Fitting a small helical binder to a Panagrolaimus DB domain

A surface that mixes oily and charged side chains asks two things of a binder. The binder has to cover the nonpolar parts closely, and it has to offer each polar group it buries a partner as good as the water it displaces. That was the problem posed by a mostly helical site on a protein from the nematode Panagrolaimus, which contains a DB domain of unknown function. All structures and binding outcomes here came from computation, not from experiments.

The target sequence, which may be just one domain of the protein: MNSKDQQPESSPPPNSTIIKIGTNKPNEYYTDEDFVDAMNYASNKFQVCCNRTYVSEVCLNSVCRYGLDVDYMRSALVTKCDMENILQFEGFILCSKQNMDNYNCCRSFGISHECCFEYMSKHVRNEPIRNPDKFFSQCLDVLKAISYCPILHF

The starting minibinder, 69 residues long: MEKFTREQAIEFFEKAVELQLNFISEKSEQIKNGELSKEEKEDALSTFGEIFKKIPIEIGFIIKAKKKL

Computed backbone of the complex, before any changes:
Amino acid sequence: MNSKDQQPESSPPPNSTIIKIGTNKPNEYYTDEDFVDAMNYASNKFQVCCNRTYVSEVCLNSVCRYGLDVDYMRSALVTKCDMENILQFEGFILCSKQNMDNYNCCRSFGISHECCFEYMSKHVRNEPIRNPDKFFSQCLDVLKAISYCPILHF
Amino acid sequence: MEKFTREQAIEFFEKAVELQLNFISEKSEQIKNGELSKEEKEDALSTFGEIFKKIPIEIGFIIKAKKKL
């Protein structure tokens, strides 16, 4: 009986709580080891989040996706986004993190402690992400981690 | 927005591994040559630890993605 309690093909287990936060994914119980699907699902959630913040439609369609080339993201953030608007900047950063801690993954790209702590750590102590000048002048290499790290949580 | 293809996902993870291995190589050479302060060496070694945790996972995903091509 317990040996047959593999992942249900007909129904989810009763103790599985399906918490739908702005998403309607029917197969949350099955982690297919196919990361292509995870990348596309995570990117969809990122874009949906950006759409619910002050990130403009032109901007979100360009940068609110994982797996983007860093040079492309840098250019799009300058030309298609108003990141001097602190609310758009905060929306972009918070949405990219998906309410998850990406600090250790960020560090795995050789990015400084200060930059990973400020922009990739889970936002659990009510510290606002309101320093776009530091991001663009000192922490642009965080874009490597933004493009990659959150995918690992899906 | 376009969905990722399997080839794009493979390339993306291969690039991540390449960047992480290049960091190890560069910092290891700097440590060998005495070019890092105590704090910089400790930071590099801590980063090596995070890289070593990630690489087997990343390689595992690359192998699985290639098997489905």
């Amino acid at each position: 009986m317990n040996s047959k309690d593999q992942q249900p093909e007909s129904s989810p287990p009763p103790n599985s709580t399906i918490i739908k936060i702005g998403t309607n994914k029917p197969n949350e119980y099955y982690t297919d080891e196919d990361f292509v699907d995870a990348m596309n699902y995570a990117s969809n959630k990122f874009q949906v989040c950006c759409n619910r913040t002050y990130v403009s439609e032109v901007c979100l369609n360009s940068v609110c996706r994982y797996g983007l080339d860093v040079d492309y993201m840098r250019s799009a953030l300058v030309t298609k986004c108003d990141m001097e608007n602190i609310l758009q900047f905060e929306g972009f950063i918070l949405c990219s993190k998906q309410n998850m801690d990406n600090y250790n993954c960020c560090r795995s790209f050789g990015i400084s402690h200060e930059c990973c702590f400020e922009y990739m750590s889970k936002h659990v102590r009510n510290e606002p992400i309101r320093n776009p000048d530091k991001f663009f002048s000192q922490c642009l290499d965080v874009l490597k981690a933004i493009s990659y790290c959150p995918i690992l949580h899906f | 927005m376009e969905k990722f293809t399997r080839e794009q996902a493979i390339e993306f993870f291969e690039k991540a591994v390449e960047l992480q291995l290049n960091f190890i190589s560069e910092k290891s050479e700097q440590i060998k040559n005495g070019e890092l302060s105590k704090e910089e060496k400790e930071d590099a070694l801590s980063t090596f630890g995070e890289i070593f945790k990630k690489i087997p996972i990343e390689i595992g995903f690359i192998i699985k993605a290639k098997k489905k091509l």

The binder met the target with an N-terminal loop and two helices. Each mutant was built from the best design so far, called the parent, and compared with it. Edits always refer to the binder.

The first mutant combined F4Y and R6K, and it was predicted to diminish binding. In the parent, loop residue F4 lay against target M39, N40, R65, Y66 and G67, while R6, on the first helix, formed a salt bridge with target D34 and touched V36. The edits added a hydroxyl to the ring and swapped one positive group for another. Mild as they were, the mutant could not be placed reliably on the target, and neither edit could be singled out.

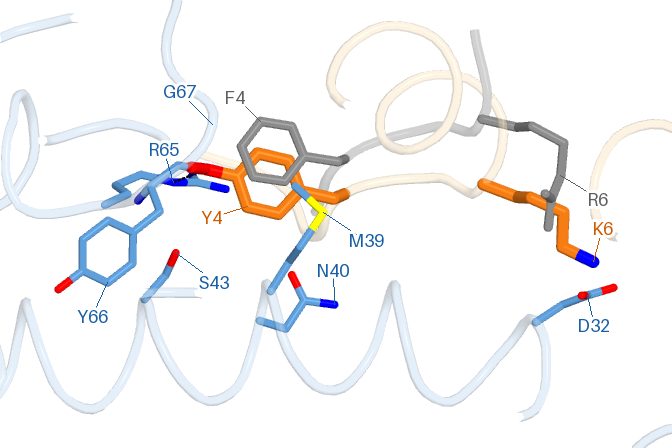
F4Y and R6K near target D32, M39, N40 and R65, with old side chains in gray, new ones in orange and target residues in blue, as in the other close-ups. Each close-up shows one of several predicted models, with close polar atoms joined by dashes; some don't hold up in repeat predictions, and the text doesn't count them.

F13H with K15L was expected to hurt badly. Both positions sit on the first helix, where F13 rested on target F35 and Y148 and K15 had no lasting contact. The model gave no trustworthy binding arrangement. A smaller, more polar histidine may have suited that aromatic patch poorly, though the leucine could also have contributed.

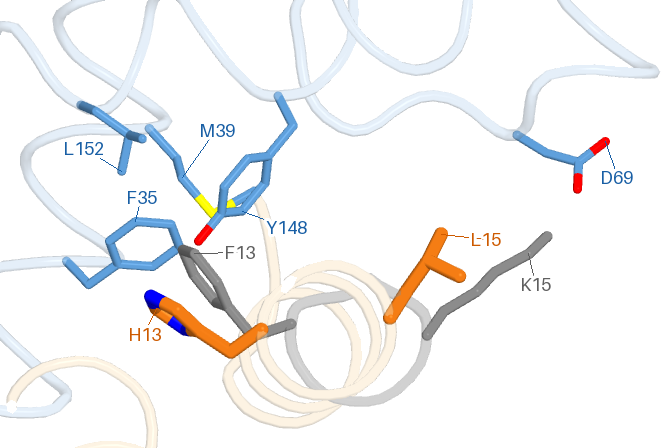
F13H and K15L with target F35, M39, Y148 and L152.

Pairing A9N with K64F was predicted to destabilize the complex severely. The small A9 of the first helix had fitted against target V36, and K64, late in the second helix, had lain beside target E33. An amide next to a valine and a phenyl ring next to a carboxylate are both plausible mismatches, but the mutant's placement was too uncertain to check either.

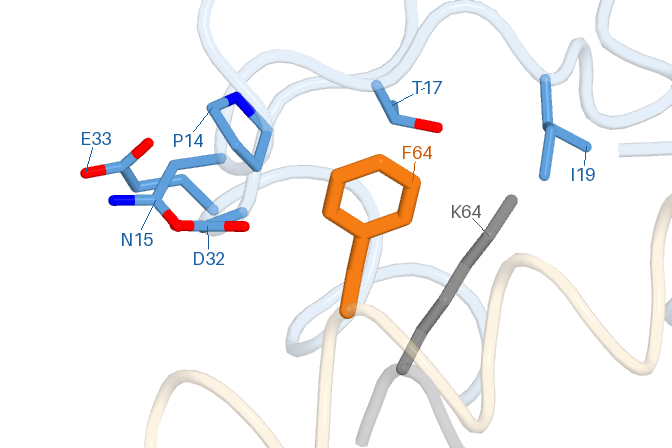
K64F with target I19, D32 and E33.

E50S and K54P, both in the second helix, were together predicted to diminish binding. Binder E50 had leaned on target N104 and S108, and K54 on target C105 and L152. Serine has little reach, and proline removes a backbone hydrogen bond that a helix relies on. Either could have mattered, and no dependable model of the complex emerged.

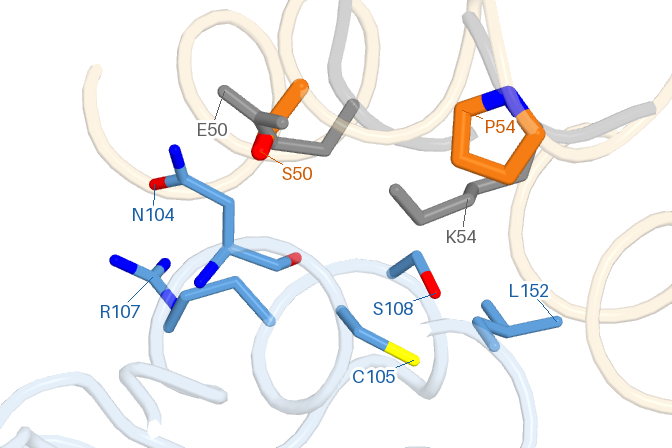
E50S and K54P, laid onto the parent's pose, with target N104, C105, S108 and L152.

Combining F4Y with E50S was expected to hurt a great deal. This mutant altered both the loop's contact around target M39 and R65 and the second helix's contact with target N104 and S108. Its position on the target was again unresolved.

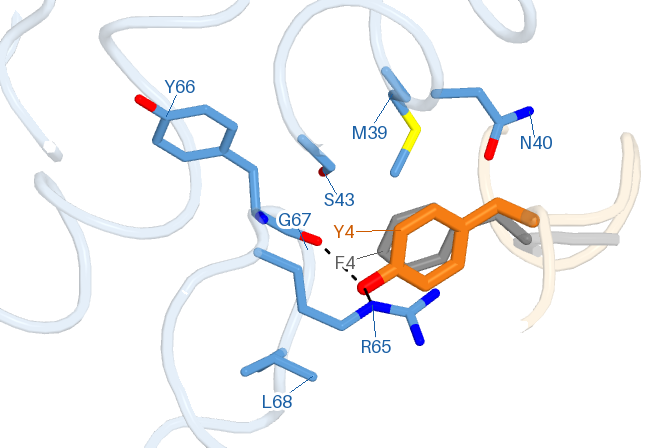
F4Y with target M39, N40, R65 and Y66.

F4Y on its own was predicted to destabilize the complex, also without a reliable structure. In this parent, then, the added hydroxyl was unfavorable. The drop was smaller than with E50S alongside, which suggested that shortening binder E50 carried a cost of its own.

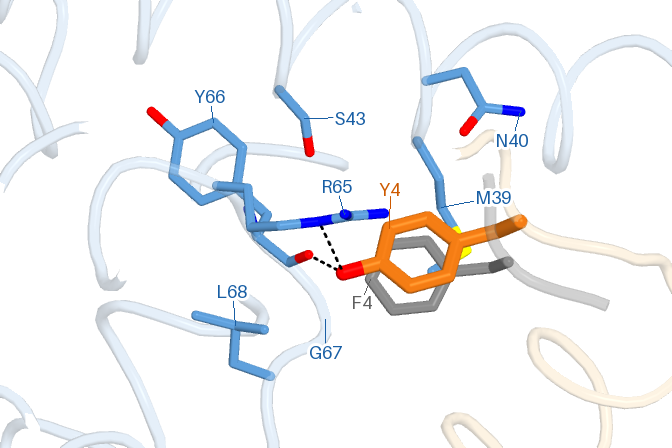
F4Y with target M39, S43, Y66 and G67.

The pair F12W and E50A was predicted to diminish binding sharply. From the first helix, F12 had nestled among target M39, G67, S147 and Y148. Tryptophan may have been too large for that space, while alanine gave up most of the side chain that had reached target N104 and S108. With no credible placement, the two effects could not be separated.

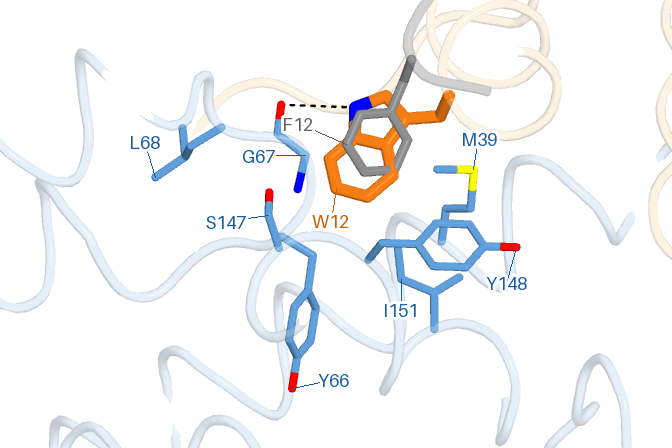
F12W with target M39, G67, S147 and Y148.

Q20W alone was expected to hurt severely. The glutamine, on the first helix, had hydrogen-bonded to target S108 while lying against F109. The mutant found no convincing fit, so one can only infer that a broad, rigid indole was a poor substitute for a slim, flexible amide there.

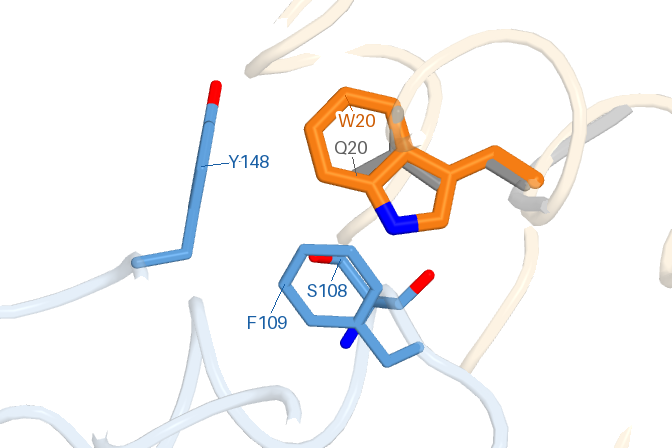
Q20W, laid onto the parent's pose, with target S108, F109 and Y148.

F4Y together with T47V was predicted to boost binding greatly. On the second helix, T47 had hydrogen-bonded to target R107. Valine, similar in shape but with a methyl in place of the hydroxyl, instead packed against target R107, S108 and G110. Binder Y4 kept the old ring's contacts and added hydrogen bonds to target R65 and the backbone of Y66, while binder R6 lost its salt bridge to target D34.

Since F4Y alone had been unfavorable, the valine made the difference in this pair, perhaps because that spot rewarded nonpolar packing more than a hydrogen bond. Whether it needed the tyrosine was not tested. Both edits were carried into the new parent.

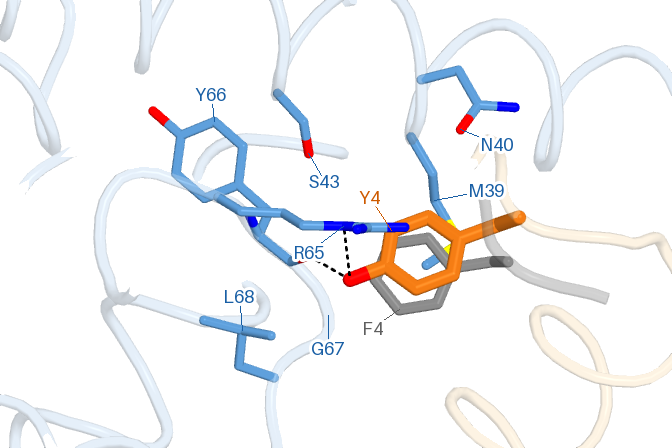
F4Y with target N40, R65, Y66 and G67.

K64R was predicted to diminish binding. In this parent, the lysine on the second helix only grazed target Y30, and the arginine brushed Y30 and D32 without forming a salt bridge. Such faint contacts did not explain the loss.

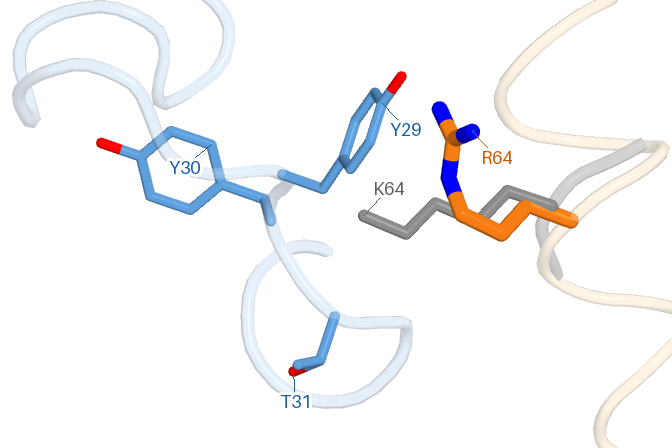
K64R with target Y29, Y30 and T31.

M1N, at the tip of the binder's loop, left predicted binding about the same. The methionine's packing on target R65 gave way to a hydrogen bond with target Q47. Elsewhere, binder A65 came to rest on target F35, and binder K68 lost a salt bridge to target E33. The changes appeared to balance out, and the parent was kept.

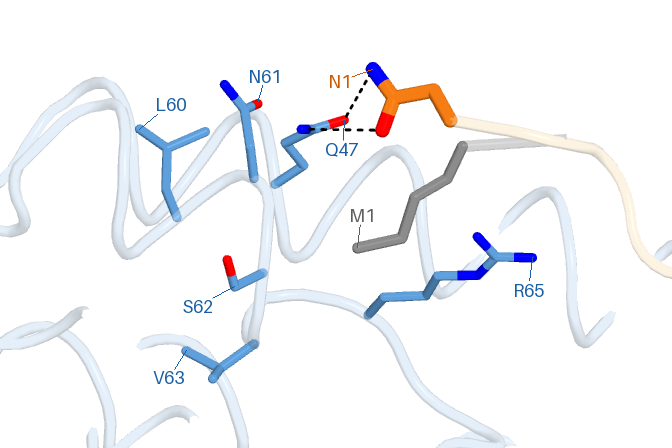
M1N with target Q47, V63 and R65.

V47I was expected to hurt. Isoleucine touched the same target residues as valine, R107, S108 and G110, so its extra carbon found no new partner. Farther along the second helix, binder F61 lost contact with target Y30. A snug site in which extra bulk nudged the helix would fit this result.

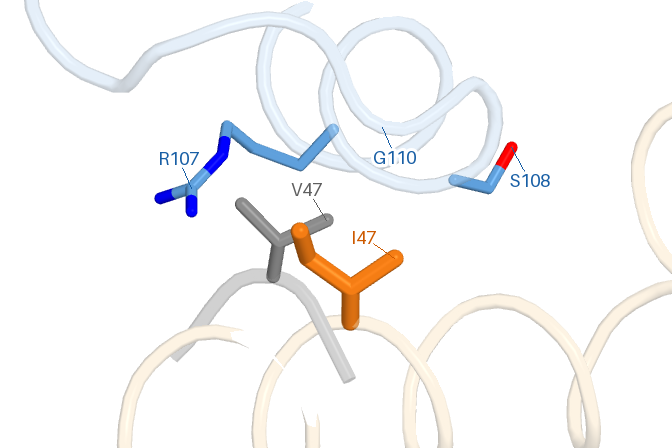
V47I with target R107, S108 and G110.

Q20L with E50D was predicted to destabilize the complex markedly. Both positions faced target S108, one from each helix. Leucine could not make the hydrogen bond that Q20 had made, and aspartate kept the charge of E50 with less reach toward target N104. The model could not dock the mutant with confidence, leaving the blame undivided.

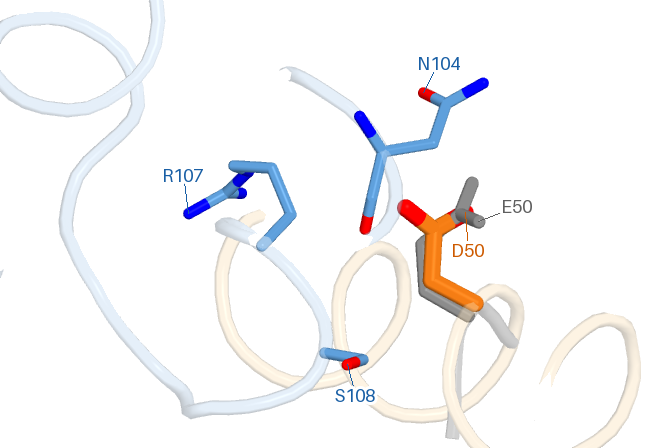
E50D, laid onto the parent's pose, with target N104, R107 and S108.

K64R combined with K67E was predicted to stabilize the complex. Near the end of the second helix, R64 only skimmed target T31 and D32, and position 67 had no persistent contact as either lysine or glutamate. The interface shifted elsewhere. Binder R6 regained its salt bridge to target D34, and binder K54 hydrogen-bonded to target S108 as Q20 let go of it. Binder F61 and K68 lost their links to target Y30 and E33, respectively.

K64R alone had been unfavorable, so K67E tipped the balance in this pair. It may have acted through overall charge or the helix itself, since direct contacts offered no explanation. This mutant became the parent.

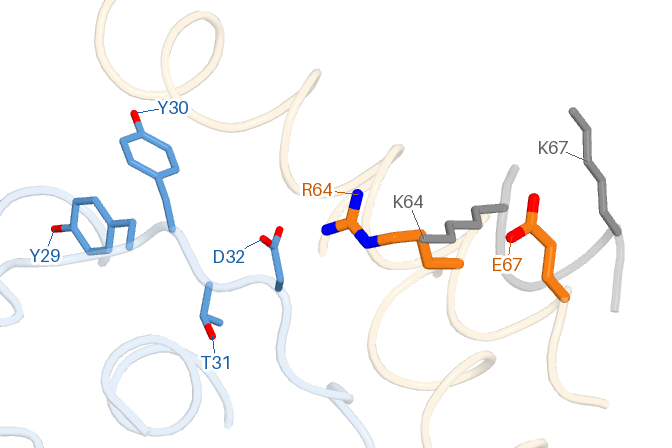
K64R and K67E with target Y30, T31 and D32.

T5K was expected to hurt substantially. The loop threonine had only just reached target V36, and the lysine held no contact, yet the whole binder moved. Binder R6 paired with target D32, and binder F23 and K27 approached target R107, the latter bringing like charges together. In the loop, E2, K3 and Y4 lost contacts with target R65, N40 and M39, respectively. Threonine just before a helix often caps it, so T5 may have been holding the loop in shape.

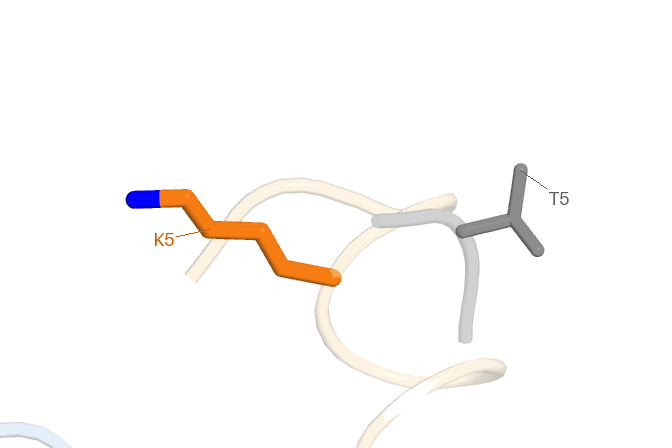
T5K, with the old binder laid onto the new pose and no target residue close enough to be drawn.

K3E with F12Y was predicted to diminish binding considerably. Loop residue 3 still lay on target N40 despite its reversed charge. Binder Y12 kept the phenylalanine's contacts, reached target I151, and hydrogen-bonded to target S147 and the backbones of S147 and Y148, while binder K54 lost its bond to target S108. The new bonds may not have repaid the cost of burying a hydroxyl, or the charge reversal may have been responsible.

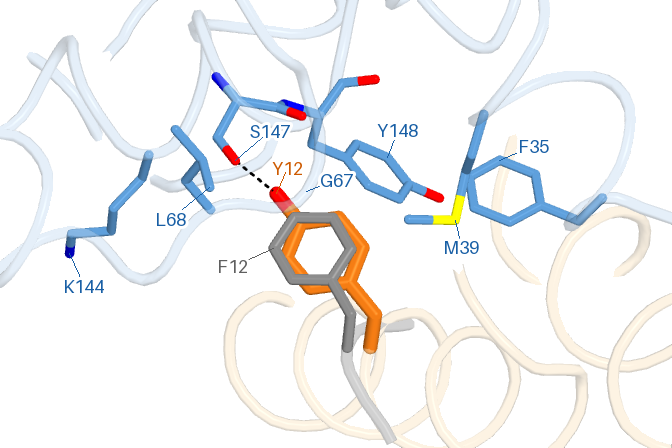
F12Y with target M39, G67, S147 and Y148.

K3Q with F12L was expected to make little difference. Binder Q3 added a hydrogen bond to target N40, and the smaller L12 still touched target M39, G67 and Y148, though not S147. Binder Q20 recovered its bond to target S108, while binder Y4 lost packing on target Y66 and G67, and binder A9 left target V36. Leucine seemed tolerable at position 12, at least alongside Q3, but the parent stayed.

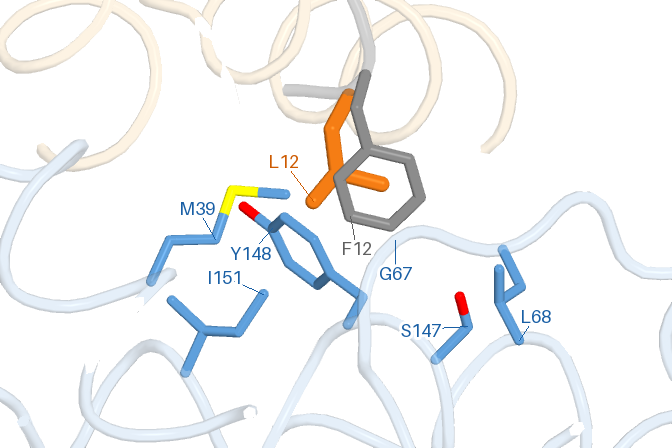
F12L with target M39, G67, Y148 and I151.

E58M was predicted to boost binding. The glutamate, on the second helix, had hydrogen-bonded to target Y148, whereas methionine packed on target F154 and the binder shifted its pose. Binder Y4 gained packing and a hydrogen bond at target S43, giving up its hydrogen bond to target R65 and its packing on Y66 and G67. Binder R6 now paired with target D32. A flexible, nonpolar side chain probably suited this aromatic neighborhood better than a carboxylate, although the wider rearrangement may have contributed. The edit was carried forward.

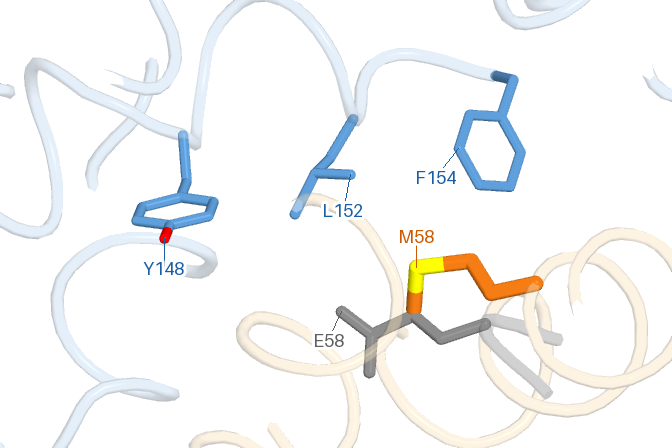
E58M with target Y148, L152 and F154.

E2D with R6K left the predicted stability of the complex essentially unchanged. Loop residue 2 bonded to target R65 through its backbone, which aspartate did equally well, and K6 kept the salt bridge to target D32. Both edits preserved the chemistry in use, and the parent was retained.

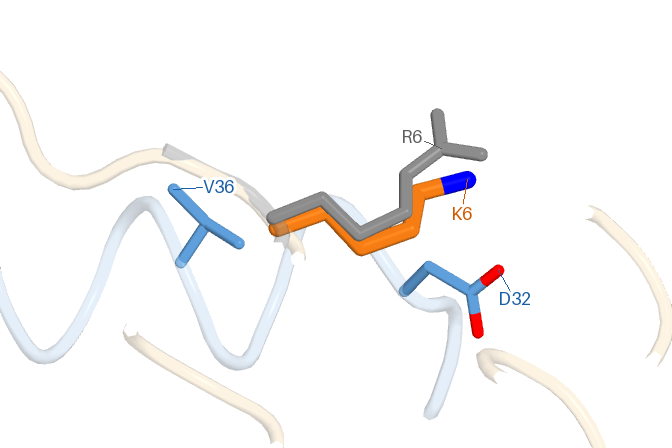
R6K with target D32 and V36.

The best design overall carried F4Y, T47V, E58M, K64R and K67E. It was predicted to bind far better than the starting design, with a confidently modelled interface.

Its sequence: MEKYTREQAIEFFEKAVELQLNFISEKSEQIKNGELSKEEKEDALSVFGEIFKKIPIMIGFIIRAKEKL

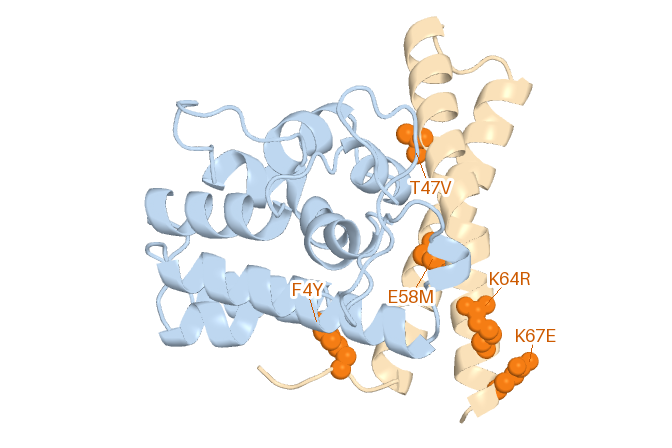
The whole final complex, with the target in pale blue, the binder in pale orange and side chains that differ from the start as orange spheres.

The predictions favored a nonpolar center. Binder F12 and F13 covered target F35, M39, Y148, I151 and L152, and methionine at binder position 58 met target F154. At binder position 47, against target R107 and S108, valine was preferred to both polar threonine and larger isoleucine. In the loop, an aromatic ring at position 4 lay on target M39, N40 and R65, though tyrosine was favorable only in company with V47.

Around that center, the favored design kept polar partners: a positive side chain at binder position 6 for target D32, binder D43 for target R107, and binder Q20 and E50 beside target S108 and N104. It also kept T5 in the loop, and it accepted R64 only together with E67.

The clearest edits to avoid were lysine at binder position 5 and tryptophan at position 20. Larger rings at position 12, histidine at 13 and shorter side chains at 50 also fared poorly, though only ever in pairs. Overall, the predictions favored close nonpolar fit over extra hydrogen bonds, with each edit judged alongside the others it traveled with.